# Shaping an antibody interface for the MTH538 TIR-like domain

How can a binder cover exposed hydrocarbon without stranding the charged groups beside it? That is the problem at this largely helical site on the MTH538 TIR-like domain from Flavobacteriales, where leucines, isoleucines and aromatic rings lie among acidic and basic side chains. The binder is an antibody Fv.

Target sequence: MKYFVCYTIRDKEITFSLLQHYANFLKISGDVYIDLINNNSLDKQKRVFQELDQCDVLIIIETKNVYNSKWVELEINRALELKKEIVKISVKSILEKISNSNTFC

Starting design: VH: EVQLQQSGAELVRPGASVKLSCTTSGFSITDLYMHWVKQRPEQGLEWIGRLFPEEGDTKYDPKFQGKATITVDTSSNTAYLHLSSLTSEDTAVYYCDGLFLLPYGTYWGPGTSVTVSS VL: DIVMTQSPSSLTVTTGEKVTMTCKSSQSLLYKELDINLLTWYQQKPGQSPKLLIYWASKRASGVPDRFTGSGSGTDFTLSISGVQAEDLAVYYCQNRKGSVYTFGAGTKLELK

Co-folded model of the target and the binder:
């Protein structure tokens, strides 16, 4: 299972720490791609397309402005054209998953 | 600006085959999903199918299965539409349509006229 | 296949008027996971290739003037042009992008008096 995680840093609750912990959680069940810097650089666009085309699931961290990001819109449009599975998750749900995972270690 | 160029008009006999080309200029064809669209004279648009050149993934309208084949040569930045067993119903303009994902948009070639005449 | 039905088949208006045309799909185009409708509008001016106007039923493509507005959800969609200009003379097509076949409507032809 390969995950591609989609988010916007325009929302303050999206932090490097949150993304890193969520990536560690997801790595239990598969490979994870998170672009830790969301920018419009064309140099990164090719890498993003390659990882997105290879993923099984696009995960959207649903925050206030995520659907207003042109970068996120690009990722969504490509996943739709490739017929990839798209799922949404809230920051609250991520924090619950991280907390529960640590409880049994 | 994104530029798509299509091959010239074709006059062909029934039963023949034709191979239409669509060449990108100023960018790589691997950045696009290439769609092909048919428009018969004085009629609307019909979606034929698409190819994503980097993955080789194709999808066709079942009505064009066996009629149309979409291929790509990434080294020449050229997509192809092969039409076989031509009939008068294949007389149309054929557009290539490049789906460009940043910004999201479609960029259409000028079309290639195919006339099937006995 | 999802059948796309556009109406009216043609419209005649004067510049400055508001124009409304509809597109109906035989199946819902709503992508429930994201609450977006996978419907696209195109403009084809005489002698030209089609041009993208609207995607996701309501988002204007880059460079498309604010007078073009897409709306609707599920099976019923509308394209509106506020303050029609001479350059808007065209045929307008809707296209389904949800089904396995990306079917087009038959088009609505906009003519100016």
């Amino acid at each position: 299972m390969k995950y591609f995680v989609c988010y916007t840093i325009r929302d303050k609750e999206i932090t490097f720490s949150l993304l890193q912990h969520y990536a560690n959680f997801l790595k239990i069940s598969g490979d994870v791609y998170i672009d830790l810097i969301n920018n419009n650089s064309l140099d990164k666009q090719k890498r993003v397309f390659q990882e997105l085309d290879q993923c099984d699931v696009l995960i959207i961290i649903e925050t206030k402005n995520v659907y207003n990001s042109k970068w996120v819109e690009l990722e969504i449009n490509r996943a739709l054209e490739l017929k990839k599975e798209i799922v949404k998750i809230s920051v609250k749900s991520i924090l619950e998953k991280i907390s529960n995972s640590n409880t049994f270690c | 600006e994104v530029q798509l160029q299509q091959s010239g008009a074709e006059l062909v006999r029934p039963g023949a085959s034709v191979k239409l080309s669509c060449t990108t200029s100023g960018f790589s064809i691997t950045d696009l999903y290439m769609h092909w669209v048919k428009q018969r004279p004085e009629q609307g648009l019909e979606w034929i199918g698409r190819l994503f050149p980097e993955e080789g993934d194709t999808k066709y309208d079942p009505k064009f299965q066996g009629k149309a084949t979409i291929t790509v040569d990434t080294s020449s930045n050229t997509a192809y539409l092969h039409l076989s067993s031509l009939t008068s119903e294949d007389t149309a303009v054929y557009y290539c349509d490049g789906l460009f994902l940043l910004p999201y948009g479609t960029y259409w070639g000028p079309g290639t006229s195919v006339t099937v005449s006995s | 296949d999802i059948v796309m039905t556009q109406s009216p088949s043609s419209l005649t208006v004067t510049t400055g008027e508001k124009v409304t045309m509809t597109c109906k799909s035989s199946q819902s185009l709503l992508y429930k996971e994201l609450d977006i409708n996978l419907l696209t509008w195109y403009q084809q001016k005489p002698g030209q290739s089609p041009k993208l106007l609207i995607y996701w039923a309501s988002k204007r493509a880059s460079g498309v003037p604010d007078r073009f507005t897409g709306s609707g959800s599920g099976t019923d969609f509308t394209l509106s042009i506020s303050g029609v200009q001479a350059e808007d003379l065209a045929v307008y097509y809707c296209q389904n992008r949800k089904g396995s076949v990306y079917t087009f409507g038959a088009g609505t032809k906009l003519e100016l008096k």

All structures and outcomes here come from predicting and scoring complexes, and none is measured. The prefixes H: and L: mark the binder's heavy and light chains, while target residues have no prefix. Numbering is sequential along each chain and follows no antibody scheme. Each variant is made from the running best, initially the starting design, and its replacements carry forward only if it ranks higher.

## The light-chain loops

Problem: L:G99 in CDR-L3 only grazes K83. What does L:G99R do?

Solution: The variant ranks lower, and its position on the target is uncertain. Arginine may be unwelcome near the positive K83, or the loop may need glycine's flexible backbone.

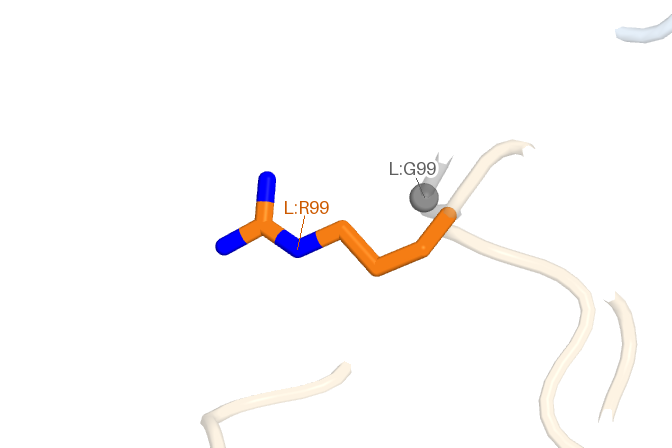
L:G99R is shown with the old side chain gray and the new one orange; target residues, blue in close-ups, are too distant to appear here. Throughout, dashed lines are the polar contacts of just the one model drawn; the text counts only contacts that most of the models share.

Problem: L:L34 in CDR-L1 rests against the strand residues I60 and I86. How does L:L34M fare?

Solution: The modelled interface deteriorates sharply, and no reliable docking emerges. Methionine is hydrophobic too, but longer and unbranched, which suggests that this patch selects for shape as well as oiliness.

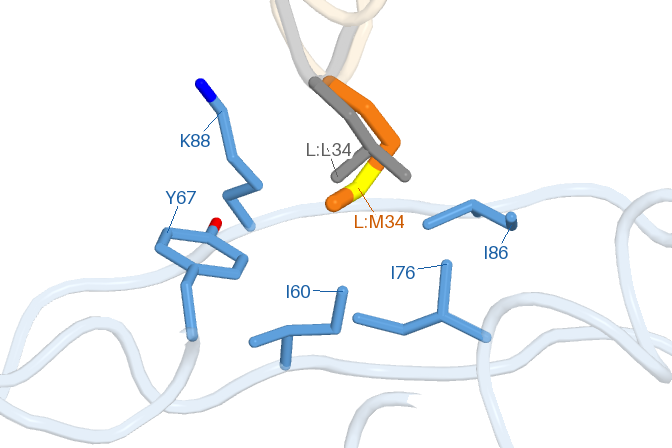
L:L34M appears among I60, Y67, I76, I86 and K88.

## The helical face

Problem: H:E55 in CDR-H2 has no consistent target partner, while H:L101 in CDR-H3 lies against F49. What follows from H:E55S with H:L101P?

Solution: The rank is essentially unchanged, so neither is kept. H:S55 also lacks a partner, and H:P101 meets F49 and L74. Proline's nonpolar ring may be an adequate substitute for leucine.

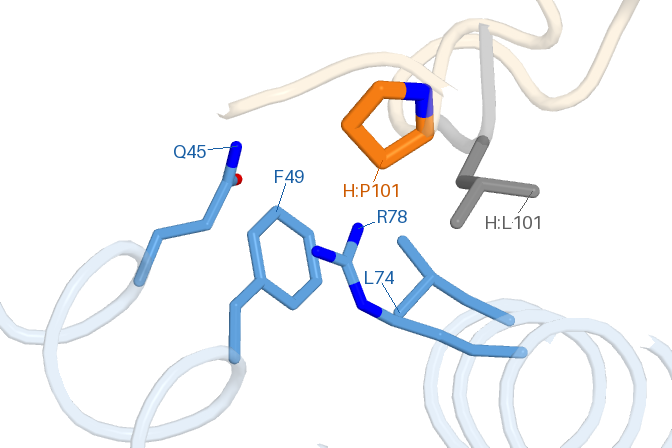
H:L101P is drawn with Q45, F49, L74 and R78.

Problem: H:Y33 in CDR-H1 covers E81 and L82, and L:L38 in CDR-L1 touches L80. What happens with H:Y33H and L:L38F?

Solution: The variant is far inferior by the score and cannot be placed with confidence. The smaller, more polar histidine may cover L82 poorly, or phenylalanine may crowd L80.

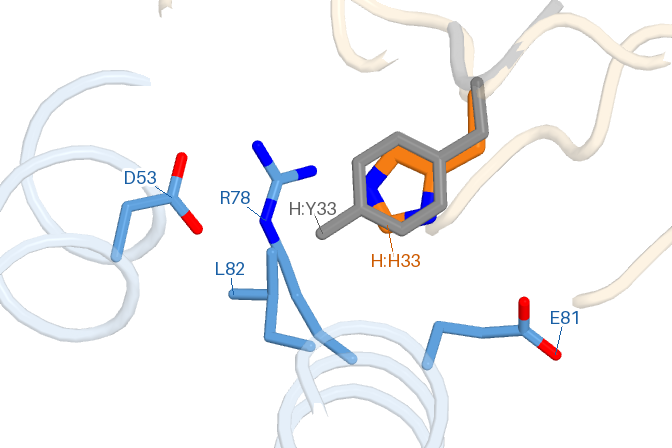
H:Y33H is laid onto the earlier design's pose, beside D53, R78, E81 and L82.

Problem: H:R50 in CDR-H2 brushes E81, with which L:R97 in CDR-L3 forms a salt bridge. What is the effect of H:R50N plus L:R97G?

Solution: The pair is predicted to impair binding, and the complex has no dependable arrangement. Removing both positive charges plausibly leaves the E81 carboxylate uncompensated, though their separate roles are unresolved.

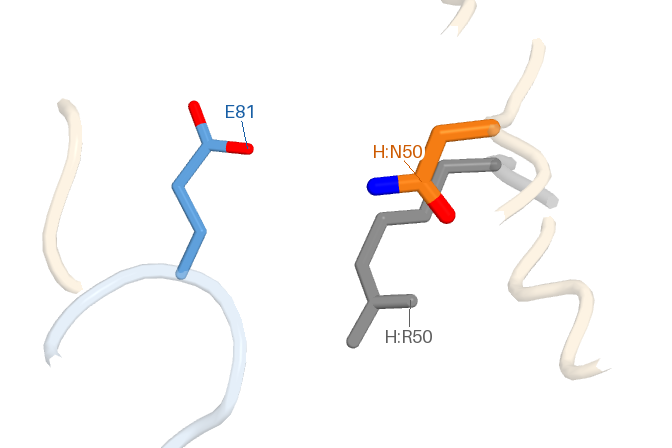
H:R50N is shown next to E81.

## The strand patch and the heavy-chain rim

Problem: H:D31 in CDR-H1 makes no lasting contact, while L:L34 sits on I60 and I86. How do H:D31R and L:L34V perform together?

Solution: They rank much lower, leaving the docking uncertain. Valine may be too short to reach the isoleucines, but the charge reversal at H:31 could also contribute.

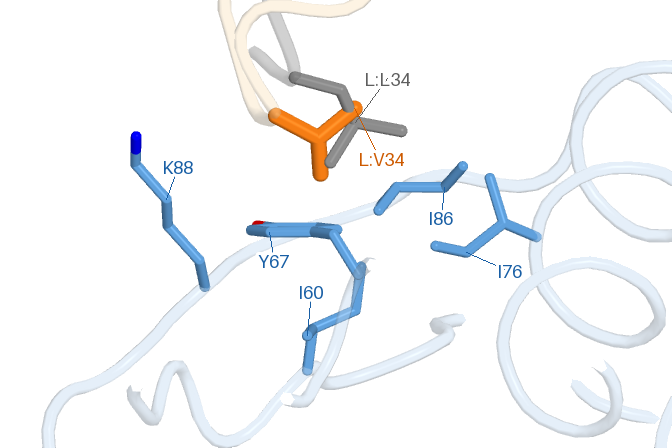
L:L34V is seen with I60, Y67, I76, I86 and K88.

Problem: H:F52 in CDR-H2 has no regular partner, and L:L34 contacts the same isoleucines. What about H:F52Y with L:L34F?

Solution: The modelled interface deteriorates greatly, with no trustworthy placement. A rigid ring may not fit leucine's space, although the added hydroxyl at H:52 cannot be excluded as a cause.

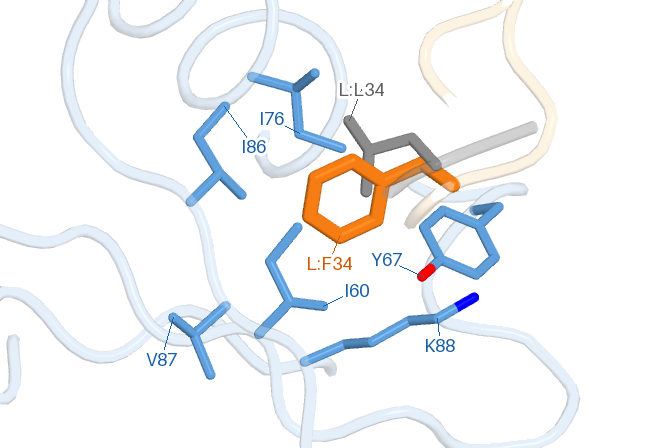
L:L34F faces I60, Y67, I76, I86, V87 and K88.

## The heavy-chain loops around D53, L74 and R78

Problem: H:E54 in CDR-H2 lies near the similarly charged D53, and H:L101 leans on F49. What comes of H:E54D with H:L101M?

Solution: The modelled interface improves, and this variant becomes the running best. H:D54 remains near D53, and H:M101 only skims Q45 and L74, but neighbouring H:F100 gains packing against L74, R78 and E81. The benefit may come from CDR-H3 settling differently, and neither replacement can be credited alone.

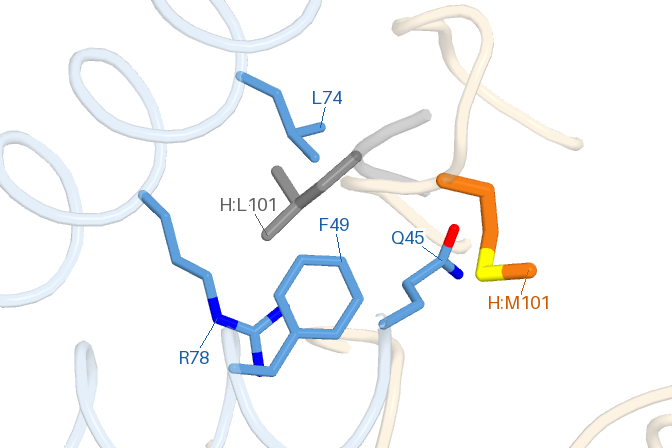
H:L101M is pictured with Q45, F49, L74 and R78.

Problem: H:L102 in CDR-H3 now contacts W71 and L74, while L:Y102 in CDR-L3 rests on E81 and hydrogen-bonds to it. What do H:L102Y and L:Y102K bring?

Solution: They are predicted to impair binding severely, and the Fv has no clear placement. Tyrosine may be too bulky at H:102. Lysine could in principle pair with E81, but lacks the ring that lay against it.

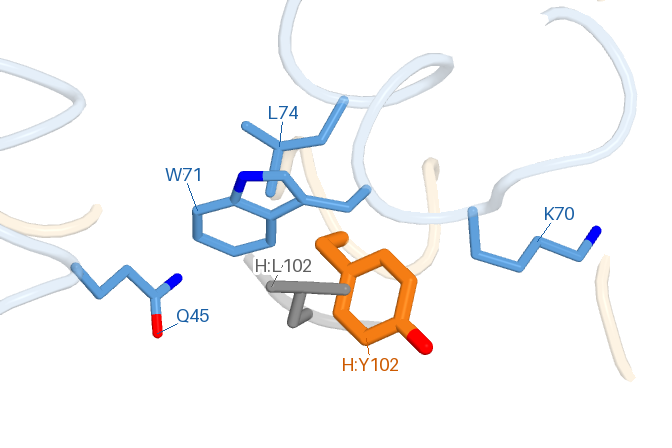
H:L102Y appears alongside Q45, K70, W71 and L74.

Problem: H:E55 now makes glancing contact with D53. How does H:E55D fare?

Solution: It ranks far lower. H:D55 has no persistent contact. H:M101 gains packing on L74, N77 and R78, but H:F100 loses L74 and N77, and H:D31 loses a backbone hydrogen bond to R78. That rearrangement may be the cost, though the contacts do not explain why a shorter acid causes it.

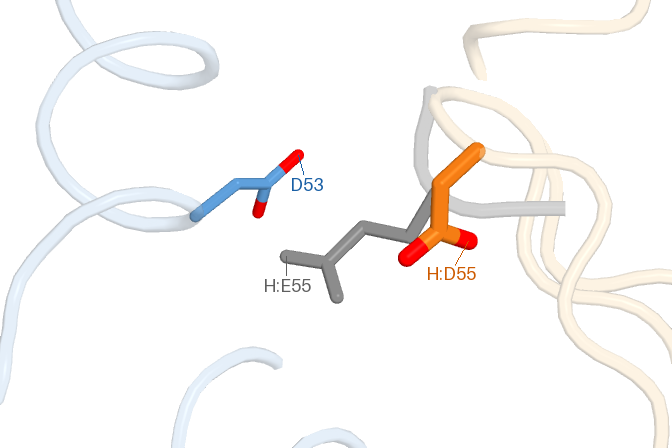
H:E55D is drawn with D53.

Problem: H:Y33 hydrogen-bonds to D53 and R78 and lies against R78, E81 and L82, while H:M101 skims Q45 and L74. What results from H:Y33F with H:M101G?

Solution: The variant is superior by the score, and both replacements carry forward. H:F33 keeps the ring's packing without the hydrogen bonds, and H:G101 lightly touches L74, N77 and R78. H:H35 gains a hydrogen bond to E81, and H:R50 packs against that glutamate. H:F100 trades L74 and N77 for F49, while H:F52 loses L82. The hydroxyl seems dispensable and glycine may let the loop reseat, but their contributions cannot be separated.

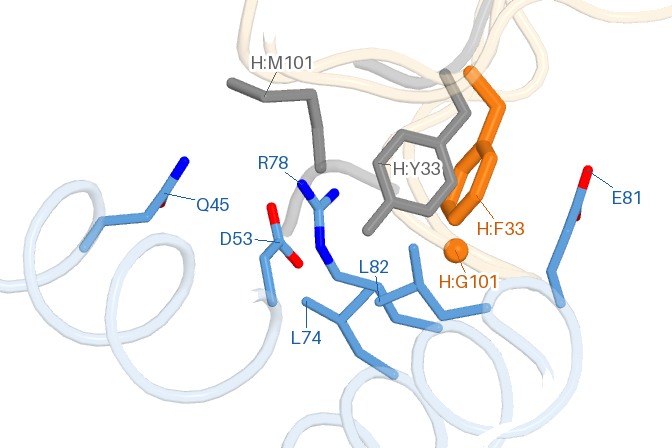
H:Y33F and H:M101G are shown with Q45, D53, L74, R78, E81 and L82.

## CDR-L1 along the strands

Problem: L:L34 now touches I60, I86 and K88, and L:Y102 lies on E81. Where do L:L34R and L:Y102L rank?

Solution: They rank far below the running best, with the docking unresolved. Arginine would bring charge into a hydrophobic patch beside the positive K88, a likely penalty, and losing the ring at E81 may add to it.

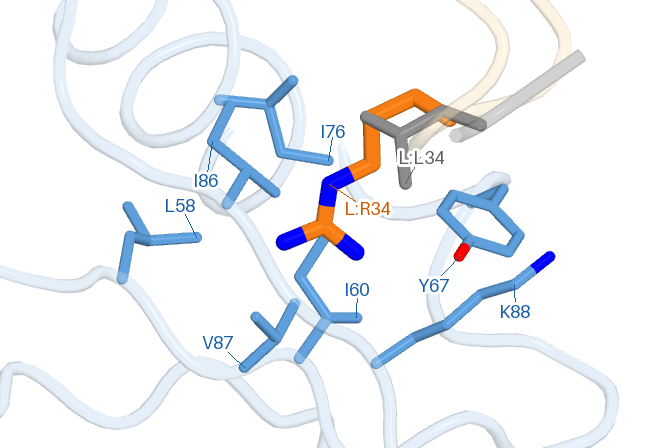
L:L34R is laid onto the earlier design's pose, near I60, Y67, I76, I86 and K88.

Problem: L:E33 in CDR-L1 meets K88 through a backbone hydrogen bond. What does L:E33L change?

Solution: It is predicted to improve binding and joins the running best. L:L33 keeps that bond and adds packing against I86 and K88, probably because leucine suits both the isoleucine and lysine's hydrocarbon stem. Elsewhere, H:F52 gains E81 and L82 and H:P103 gains E73, while E81 loses its hydrogen bond with H:H35 and its packing and salt bridge with H:R50.

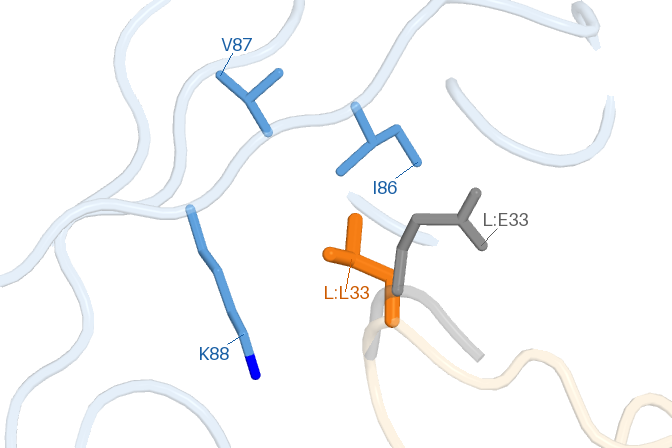
L:E33L lies beside I86, V87 and K88.

Problem: L:L34 now nestles against I60 and Y67. What is the effect of L:L34Y?

Solution: The variant is far inferior by the score, and its pose is unreliable. Tyrosine's broad ring and polar tip probably fit poorly where compact, branched leucine sits.

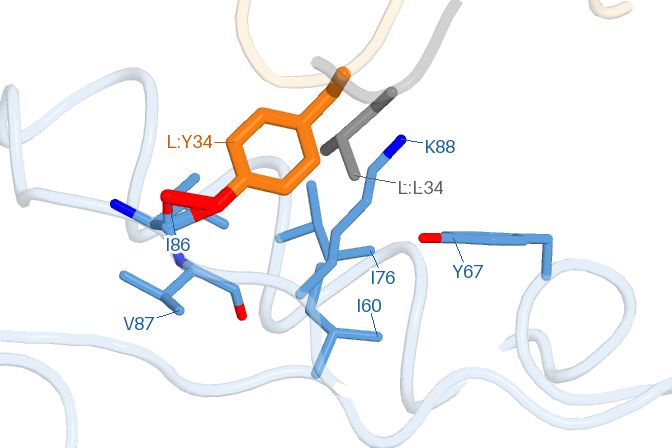
L:L34Y is pictured among I60, Y67, I76, I86, V87 and K88.

## The helix from L74 to L82

Problem: H:S28 in CDR-H1 grazes K46, and H:G101 brushes L74 and N77. What follows from H:S28N with H:G101M?

Solution: The modelled interface deteriorates strongly, and the pose shifts. H:N28 has no stable partner, while H:M101 presses on L74, N77, R78 and E81. H:H35 regains its bond to E81, and H:F52 trades E81 for D53 and R78. However, H:D31 loses its backbone bond to R78, and H:F100 leaves F49. Methionine here was part of an earlier gain, so any penalty probably depends on its surroundings, and H:S28N may share the blame.

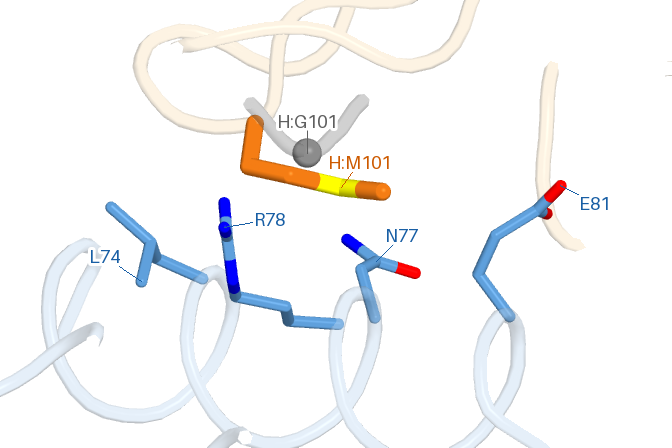
H:G101M is seen with L74, N77, R78 and E81.

Problem: H:F52 covers E81 and L82, while L:L38 only just reaches L80. How do H:F52N and L:L38F fare?

Solution: The variant ranks much lower and yields no convincing complex. Asparagine may leave L82 uncovered. L:L38F appears in two heavily penalized pairs, which makes it suspect, but it is never tested alone.

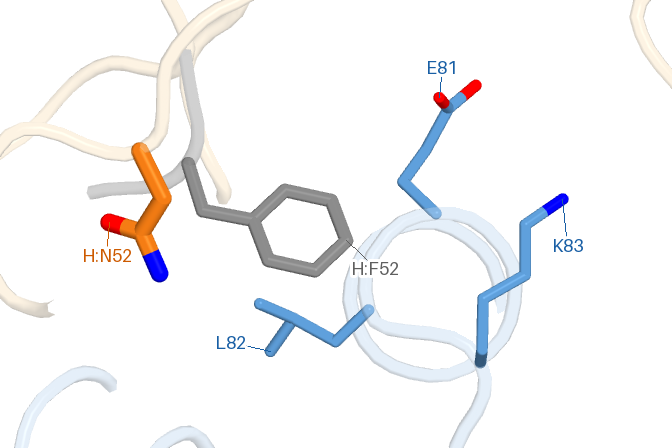
H:F52N is laid onto the earlier design's pose, next to E81, L82 and K83.

## The whole interface

The overall best is the variant that adds L:E33L. It differs from the start by H:Y33F, H:E54D, H:L101G and L:E33L, ranks far higher, and has a confidently predicted interface.

Final design: VH: EVQLQQSGAELVRPGASVKLSCTTSGFSITDLFMHWVKQRPEQGLEWIGRLFPDEGDTKYDPKFQGKATITVDTSSNTAYLHLSSLTSEDTAVYYCDGLFGLPYGTYWGPGTSVTVSS VL: DIVMTQSPSSLTVTTGEKVTMTCKSSQSLLYKLLDINLLTWYQQKPGQSPKLLIYWASKRASGVPDRFTGSGSGTDFTLSISGVQAEDLAVYYCQNRKGSVYTFGAGTKLELK

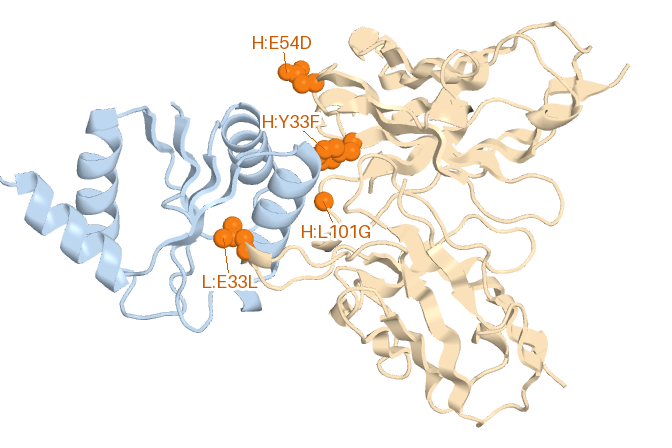
The final complex shows the target in pale blue and the binder in pale orange, with side chains that differ from the start as orange spheres.

On the strand side, the predictions favor branched aliphatic side chains: L:L33 against I86 and K88, and L:L34 against I60 and nearby Y67. Leucine at L:33 is the only gain traced to a single replacement.

On the helices, they favor aromatic cover. H:F33 and H:F52 lie over E81 and L82, H:F100 over F49, H:Y104 over K70, W71 and L74, L:W56 over E73, I76 and N77, and L:Y31 over L80. Glycine appears to suit H:101 in this setting, where its neighbours make backbone hydrogen bonds to N77 and R78, though the evidence comes from paired replacements.

The favored model also gives target charges polar partners. E81 pairs with L:R97 and L:Y102, E73 with the lysine L:K59 and the framework tyrosine L:Y55, and K46 with H:D31.

The predictions argue against methionine or tyrosine at L:34, aspartate at H:55 and arginine at L:99. Less certainly, because the replacements come in pairs, they disfavor valine, phenylalanine or arginine at L:34, phenylalanine at L:38, and stripping away the arginines or the tyrosine and phenylalanine rings around E81.